Changing a nanobody residue by residue against a DUF4258 domain protein

The target is a DUF4258 domain-containing protein from an unclassified member of Candidatus Rokubacteria, and the sequence shown may be one domain of it. The binder is a nanobody, a single antibody domain that meets its target mainly through three loops, CDR1, CDR2 and CDR3. Both chains are numbered sequentially from their first residue, so the nanobody numbers do not follow an antibody scheme.

Target sequence: MILCVEPIRFTRHARNRMRRYRIGDALAEDAVRSADWEEPTVSGRLNCWKRVAERFLRVTVREEPERIVVISAVFKRQPPAGSAHP

Starting nanobody: QVQLQESGGGLVQAGGSLRLSCAASGNIDSDWAMGWYRQAPGKEREFVAGITVYGTNYADSVKGRFTISRDNAKNTVYLQMNSLKPEDTAVYYCAAADLYDEDAYWGQGTQVTVSS

Predicted starting complex, target first:
Amino acid sequence: MILCVEPIRFTRHARNRMRRYRIGDALAEDAVRSADWEEPTVSGRLNCWKRVAERFLRVTVREEPERIVVISAVFKRQPPAGSAHP
Amino acid sequence: QVQLQESGGGLVQAGGSLRLSCAASGNIDSDWAMGWYRQAPGKEREFVAGITVYGTNYADSVKGRFTISRDNAKNTVYLQMNSLKPEDTAVYYCAAADLYDEDAYWGQGTQVTVSS
Repeated sequence: MILCVEPIRFTRHARNRMRRYRIGDALAEDAVRSADWEEPTVSGRLNCWKRVAERFLRVTVREEPERIVVISAVFKRQPPAGSAHP
Repeated sequence: QVQLQESGGGLVQAGGSLRLSCAASGNIDSDWAMGWYRQAPGKEREFVAGITVYGTNYADSVKGRFTISRDNAKNTVYLQMNSLKPEDTAVYYCAAADLYDEDAYWGQGTQVTVSS
């Protein structure tokens, strides 16, 4: 019933990556809240993927009890090899 | 730049055990995450277990049955699989990634088949 409404916070690393790749807060938050698909990372965190035109936005998050922390964000031209997603 | 080689898959009866190994070579160091995913035919790949310098994580479906461990001197990660069920049948893939970016490198996969 309840959609994820936890506040989203960004680490310094995530902020630096978003600035470098010109990823705005709204786009990163959209990927977190309404990802096209999600995949656990090899460390047990979460990759949120969103198709953006001809690219794929991957936003990596750590879920905490009262907030979601964005660890990194990057545009990729393809999903990772071995993925079942487009 | 990083290559991963899985081994240890095979056919086993339900209730049995297998130990998977994944040796990493190339430009990888001890603070990378390593772990295992699996994919059954027609299903999405799912996370199984991961290990970092900070600890281990497991999918709920394998907790208490599977144990991940790592030999940093050999850059090798292991998955001890006990109390195997037919539902564990899948190709098991090793993965390794930088903790900050989580760009994963993948092995070729090793088949695990659990017969009833």

The site on the target combines several kinds of surface. A helix offers H13 and R17. Neighboring strands carry E39, P40, T41, G44, R45, R58, T60, I71 and S72, and a short loop holds V42 and S43. A tail segment, P80 to H85, lies at the edge. The arginines make much of this surface positively charged, while V42 and I71 are greasy.

In the starting model, CDR3 of the binder supplied Y100 against the target's H13, D101 in a salt bridge with the target's R17, and E102 in a salt bridge with the target's R45. A33 in CDR1 and T52 and N57 in CDR2 lay along the V42 to G44 stretch, and framework residues such as Y37 and F47 filled in beside them.

Everything that follows was computed, not measured: a structure prediction model built each complex, and its confidence in the interface stood in for the effect of each mutation. Each trial was compared with the running best, which at the outset was the starting nanobody.

Trial 1 combined Y100S and E102T, both in CDR3. Judged against the running best, the pair was predicted to confer diminished binding to the target. Y100 had rested on the target's H13, and E102 had paired with the target's R45 while hydrogen bonding to T41 and S43. The model could not place the variant reliably, so its new contacts cannot be read. A likely factor is that serine has no aromatic ring and threonine no negative charge, but the two changes were not separated.

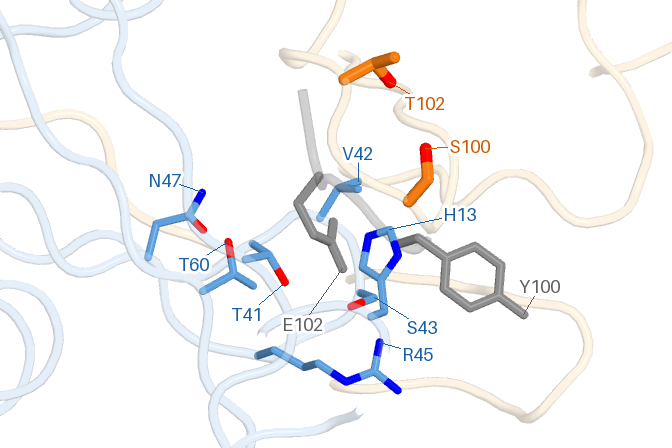
Y100S and E102T near the target's H13, T41 and R45, with the old side chains in gray, the new ones in orange and the target's residues in blue. Each close-up shows one of several predicted models, with close polar atoms joined by dashes; the text counts only contacts that most of the models share.

Trial 2 combined Y100R and D101Y, again in CDR3 and again on the starting nanobody. Predicted binding verdict, Y100R with D101Y in the binder: much worsened. D101 had formed a salt bridge with the target's R17 and hydrogen bonds to H13 and S72. No trustworthy placement came back for the variant. The pair removed a negative charge and added a positive one on a surface rich in arginine, which probably worked against it.

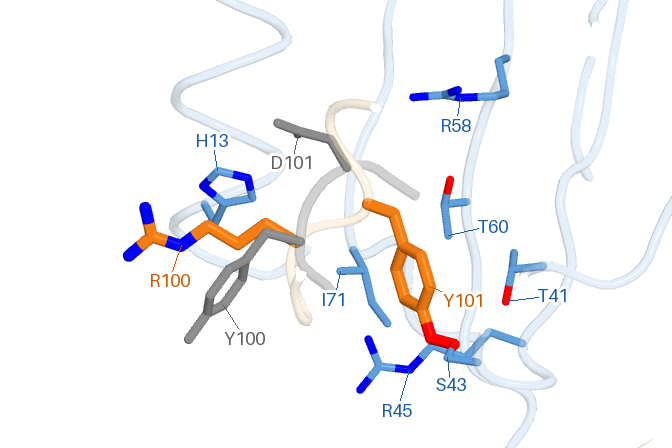
Y100R and D101Y near the target's H13, R45, R58 and I71.

Trial 3 combined Y54N in CDR2 with L99E in CDR3. Bottom line on Y54N with L99E: improved binding, by the model's estimate. Y54 had made no steady contact with the target, whereas N54 hydrogen bonded to the target's R45 and lay against its R62. L99 had only grazed S43 and R45, and E99 now hydrogen bonded to the target's R45 through its backbone. The whole binder also shifted, so credit cannot be divided. One plausible reason is that polar and acidic side chains suit the neighborhood of an arginine better than greasy ones. Both mutations were carried forward in the new running best.

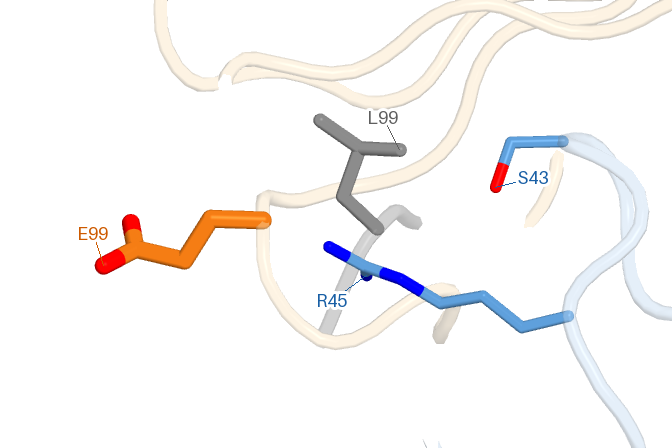
L99E near the target's S43 and R45.

Trial 4 tested Y100K alone. Grafting Y100K onto the running best was predicted to loosen its grip on the target. Y100 had packed on the target's H13, but K100 made only slight contact with it. N54 also lost its contacts with the target's R45 and R62, although A33 and Y37 gained some with V42. Lysine is long enough to reach but has no aromatic ring to lay against H13, which may be why it fell short.

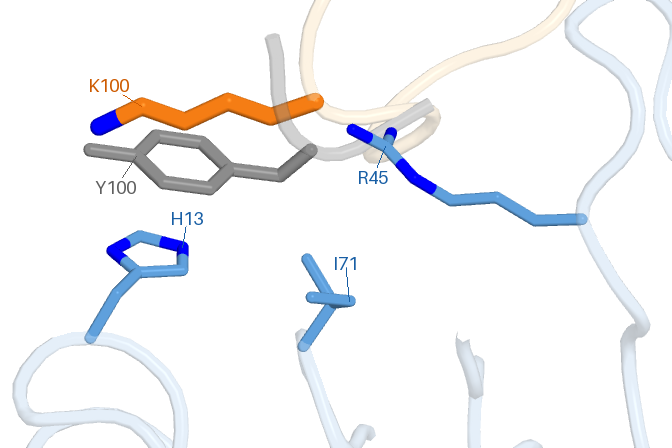
Y100K near the target's H13, R45 and I71.

Trial 5 combined D101N and E102R. For this variant, the interface with the target was predicted to bind far worse. After the shift in trial 3, these neighbors had exchanged partners: D101 now paired with the target's R45 and hydrogen bonded to T41 and S43, while E102 paired with R17 and hydrogen bonded to S72. The variant could not be placed with confidence. Asparagine is neutral and arginine is positive, so both salt bridges would be expected to go, though the shares of the two mutations are unknown.

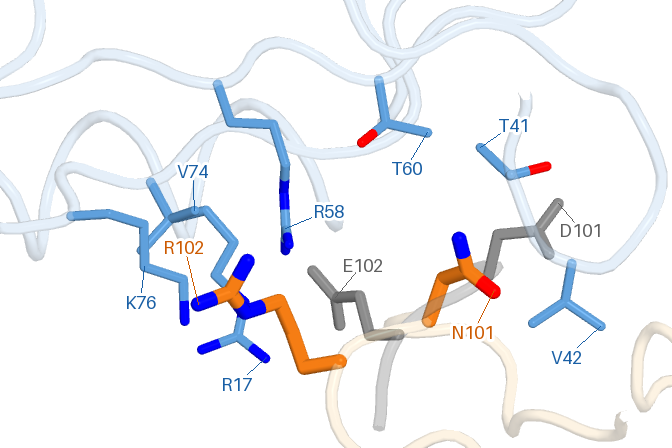
D101N and E102R near the target's R17, T41, V42 and R58.

Trial 6 combined N57G in CDR2 with E99D in CDR3. With both introduced, the predicted affinity of the binder for the target fell sharply. The side chain of N57 had hydrogen bonded to the backbone of S43 and packed on G44, and E99 had used its backbone to reach the target's R45. The model lost its confident placement. Glycine has no side chain with which to replace the asparagine's hydrogen bond, a probable cost, but the part played by E99D stays unresolved.

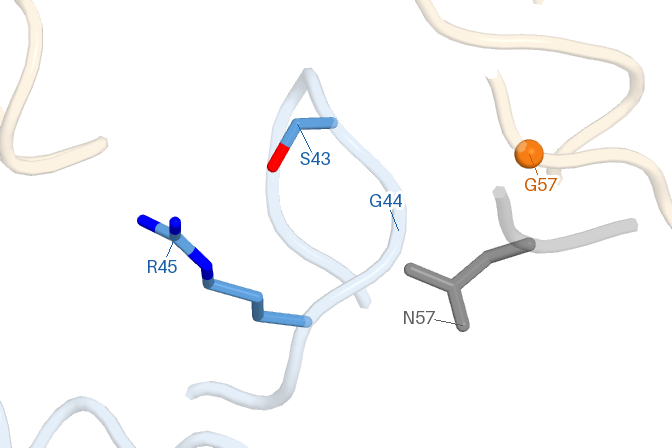
N57G near the target's S43, G44 and R45.

Trial 7 combined G50S in CDR2 with D101N in CDR3. Judged against the running best, the pair was predicted to confer greatly diminished binding to the target. G50 had made only light contact with S43, whereas D101 held the target's R45 in a salt bridge and bonded to T41 and S43. Again no dependable placement emerged. Asparagine is close to aspartate in size but uncharged, so losing the salt bridge is a reasonable suspect. G50S may have contributed too.

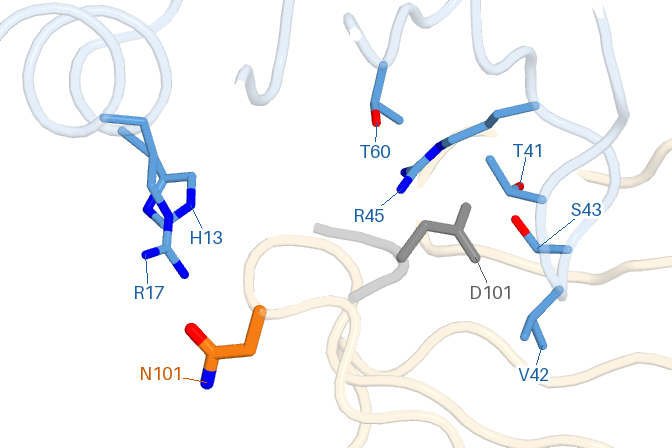
D101N near the target's T41, V42, S43 and R45.

Trial 8 combined A95V and D101T, both in CDR3. Predicted binding verdict, A95V with D101T in the binder: worsened. V95 packed on V42 just as A95 had. T101 was the larger change: it gave up the salt bridge with the target's R45 and the bonds to T41 and S43, and instead packed on H13 and hydrogen bonded to S72 through its backbone. The binder shifted as well. Threonine's lack of charge may explain the drop, with A95V not ruled out.

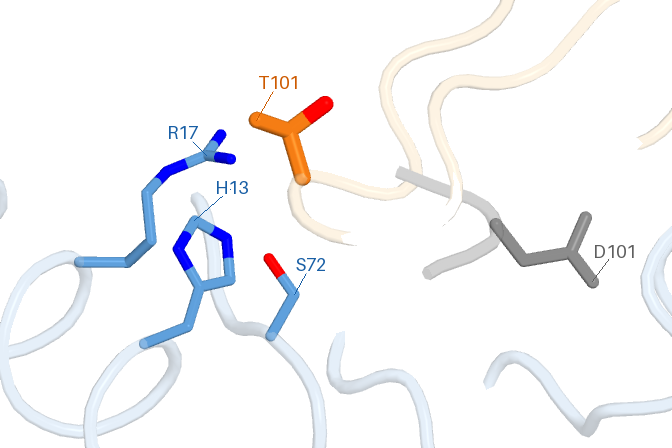
D101T near the target's H13, R17 and S72.

Trial 9 combined N57R and A95Q. Bottom line on N57R with A95Q: binding about unaffected, as predicted. R57 still hydrogen bonded to the target's backbone through its side chain, now at T41 and V42 rather than S43, and still packed on G44. Q95 kept the contact with V42. A33 gained contacts with V42 and S43 while F47 lost some. A long polar side chain seems able to stand in for asparagine here, although offsetting effects from the two mutations cannot be excluded. The running best stayed as it was.

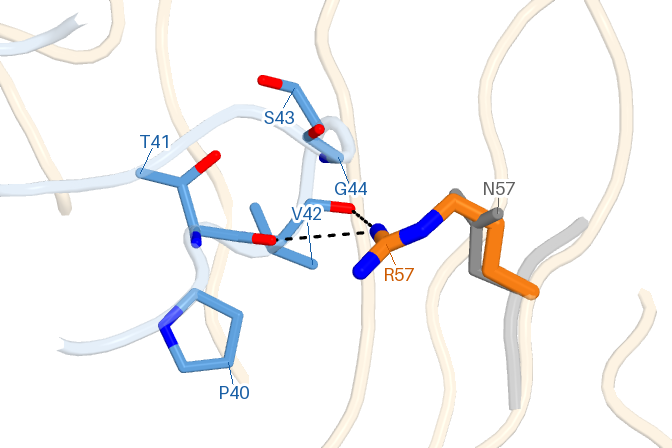
N57R near the target's T41, V42, S43 and G44.

Trial 10 tested Y100L alone. Grafting Y100L onto the running best was predicted to loosen its grip on the target severely. Y100 had packed on the target's H13, and with leucine there the model no longer found a placement it trusted. Leucine is greasy and fairly bulky but not aromatic, which suggests that bulk alone does not replace the tyrosine ring.

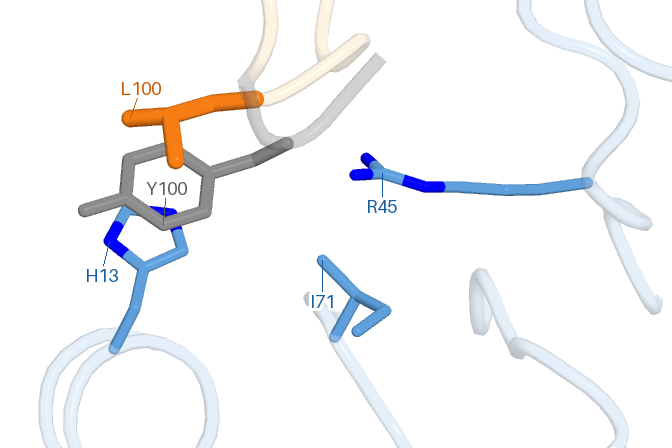
Y100L near the target's H13, R45 and I71.

Trial 11 tested A33L alone, in CDR1. For the A33L variant, the interface with the target was predicted to bind far worse. A33 had sat close to V42 and S43 with only light contact. Leucine would seem to suit greasy V42, yet the predicted placement became unreliable. Its extra size probably did not fit so close to the target.

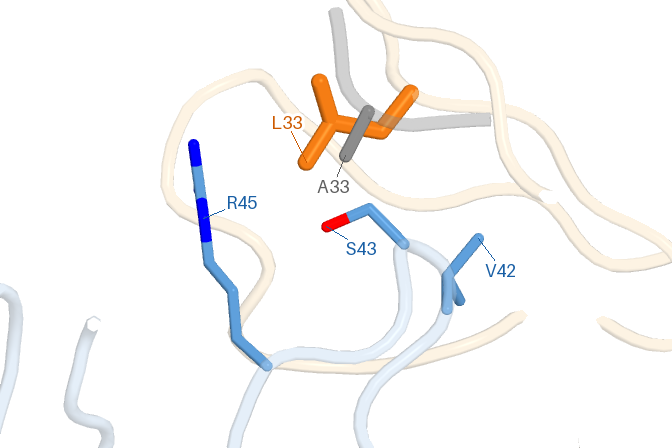
A33L near the target's V42, S43 and R45.

Trial 12 combined T52S in CDR2 with A104E in CDR3. With both introduced, the predicted affinity of the binder for the target rose by a large margin. S52 moved its contact from the target's R45 to S43. A104 had only brushed V42, whereas E104 formed a salt bridge with the target's R58. A33 packed more fully on V42 and S43, and Y37 now packed on the target's E39. The new pairing of opposite charges is the likeliest contributor, but the mutations were never tested apart. Both joined the running best.

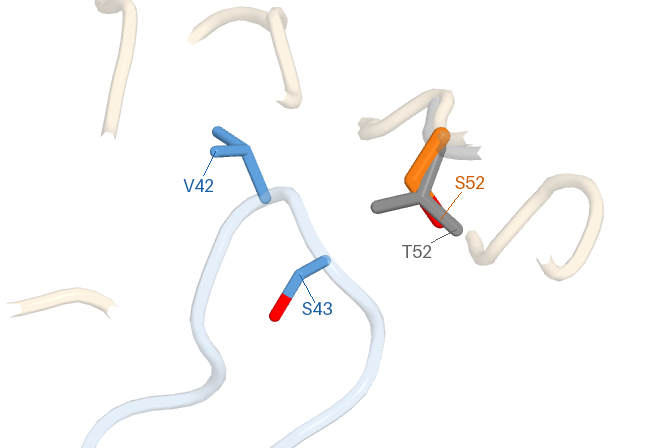
T52S near the target's V42 and S43.

Trial 13 combined A33V and G35M, both in CDR1. Judged against the running best, the pair was predicted to confer greatly diminished binding to the target. V33 lost the steady contact that A33 had made with V42 and S43, while M35 took up packing on the same residues. The binder shifted, and Y37 let go of the target's E39. Added bulk in this tight spot probably pushed the binder out of position, though which mutation did more is unknown.

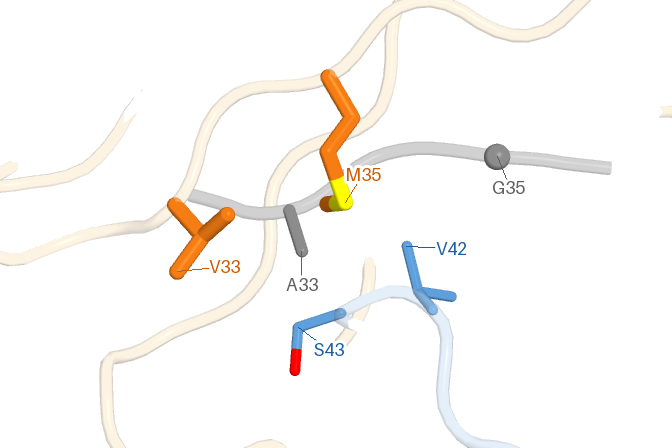
A33V and G35M near the target's V42 and S43.

Trial 14 tested D101E alone. Predicted binding verdict, D101E in the binder: worsened. E101 kept the hydrogen bonds to T41 and S43 and the backbone bond to R58, but the salt bridge with the target's R45 disappeared. N57 also lost a hydrogen bond to the backbone of G44. Glutamate has the same charge as aspartate on a longer side chain, so length as well as charge appears to matter at this position.

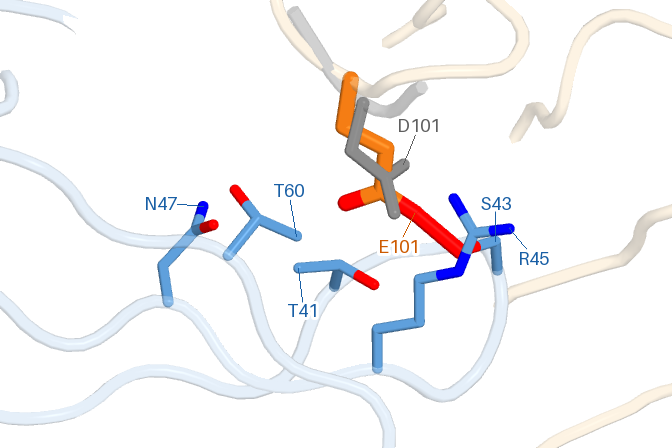
D101E near the target's T41, S43, R45 and T60.

Trial 15 combined A33L and Y100F. Bottom line on A33L with Y100F: far poorer binding, by prediction. The local contacts do not show why: L33 still packed on V42 and S43, and F100 packed on H13 and also on I71. Farther away, Y37 lost its contact with the target's E39, and Q39 lost its hydrogen bond to the backbone of G82. A33L had done badly alone on an earlier running best, so its size may be to blame again, which leaves Y100F without a clear verdict.

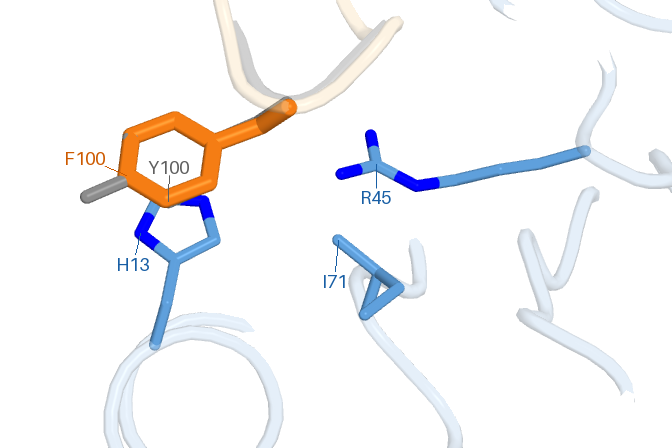
Y100F near the target's H13, R45 and I71.

Trial 16 combined A33N and M34I, neighbors in CDR1. Grafting the pair onto the running best was predicted to loosen its grip on the target severely. N33 kept its contact with S43 but lost the one with V42, while I34 touched V42 as lightly as M34 had. The framework contacts of Y37 with E39 and of Q39 with G82 were lost as well. Asparagine is larger and more polar than alanine, a poor match for V42, though M34I may have added to the loss.

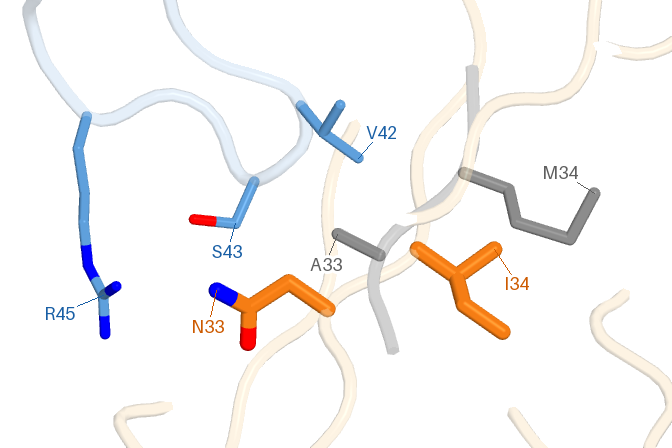
A33N and M34I near the target's V42, S43 and R45.

Trial 17 tested A33G alone. For the A33G variant, the interface with the target was predicted to bind better. G33 made less contact with V42 and S43 than A33 had, and F47 lost its packing on V42. In return, the side chain of N54 gained a hydrogen bond to the backbone of S43. Removing bulk may have let the neighboring loop settle closer, an inference consistent with the poor results of larger residues at this position. A33G joined the running best.

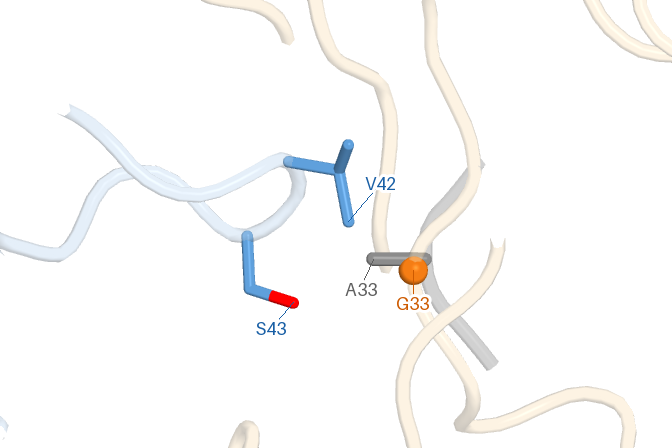
A33G near the target's V42 and S43.

Trial 18 combined G35R in CDR1 with Y100V in CDR3. With both introduced, the predicted affinity of the binder for the target fell sharply. G35 had sat lightly beside V42, and Y100 had packed on H13 and I71. The model gave no placement worth reading in detail. Valine is smaller than tyrosine and has no ring, and arginine is far larger than glycine, so either could plausibly have done the harm.

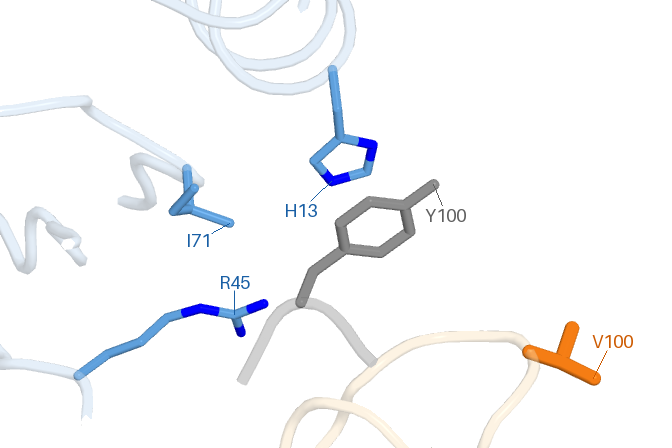
Y100V near the target's H13, R45 and I71.

Trial 19 combined D101Q and E102R. Judged against the running best, the pair was predicted to confer greatly diminished binding to the target. D101 had paired with the target's R45, and E102 with R17. Q101 kept only packing, on T41 and R58, and R102 made slight contact with H13 and R17. The binder shifted, and framework contacts with E39, A81 and G82 were lost. Placing a positive side chain beside the target's R17 probably caused repulsion, on top of the lost salt bridges.

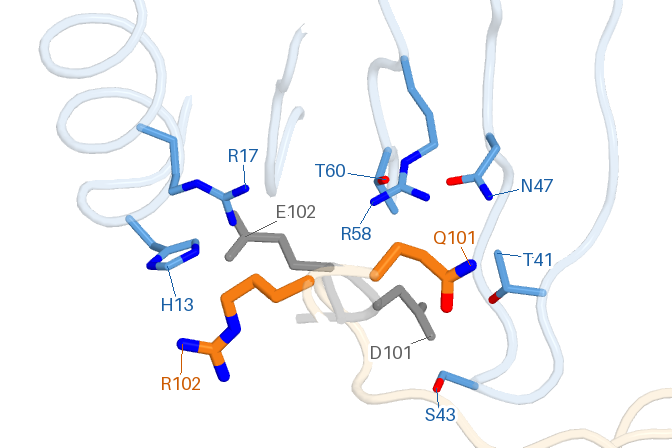
D101Q and E102R near the target's H13, R17, T41 and R58.

The overall best design is therefore the one reached in trial 17. It carries A33G, T52S, Y54N, L99E and A104E, and it was predicted to bind far better than the starting nanobody.

Final nanobody: QVQLQESGGGLVQAGGSLRLSCAASGNIDSDWGMGWYRQAPGKEREFVAGISVNGTNYADSVKGRFTISRDNAKNTVYLQMNSLKPEDTAVYYCAAADEYDEDEYWGQGTQVTVSS

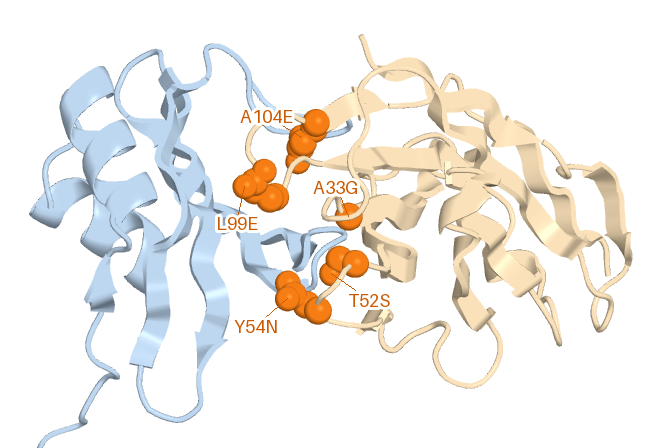
The whole final complex, with the target in pale blue, the binder in pale orange and the side chains of A33G, T52S, Y54N, L99E and A104E as orange spheres.

Taken together, the predictions favor a binder that answers this target's arginines with well-placed acids. In the final model, D101 pairs with the target's R45, E102 with R17 and E104 with R58. Position 101 appears to need aspartate itself: glutamate did worse alone, and every neutral replacement did worse in combination. Position 102 was changed only alongside other residues, but threonine and arginine both accompanied losses, so keeping the glutamate is the safer choice. E104 and E99 arrived in favorable pairs, so their separate worth is unproven.

Position 100 favors an aromatic ring against H13 and I71. Lysine and leucine each did worse alone, and phenylalanine was never tested by itself. Position 33, beside V42 and S43, favors the smallest side chain: glycine helped and leucine hurt, each tested alone, while valine and asparagine fared badly in pairs. The neighboring G35 is probably best left small as well.

In CDR2, position 57 favors a polar side chain that can hydrogen bond to the backbone of the V42 to G44 stretch, a role that arginine could apparently share with asparagine. N54 and S52 fit the same polar strip, though both arrived with partners. In the framework, Y37, Q39 and the binder's own R45 support the edges of the interface through E39 and the tail segment. The things to avoid are positive charge facing the target's arginines, loss of the acids in CDR3, and added bulk in CDR1 where the two proteins lie close together.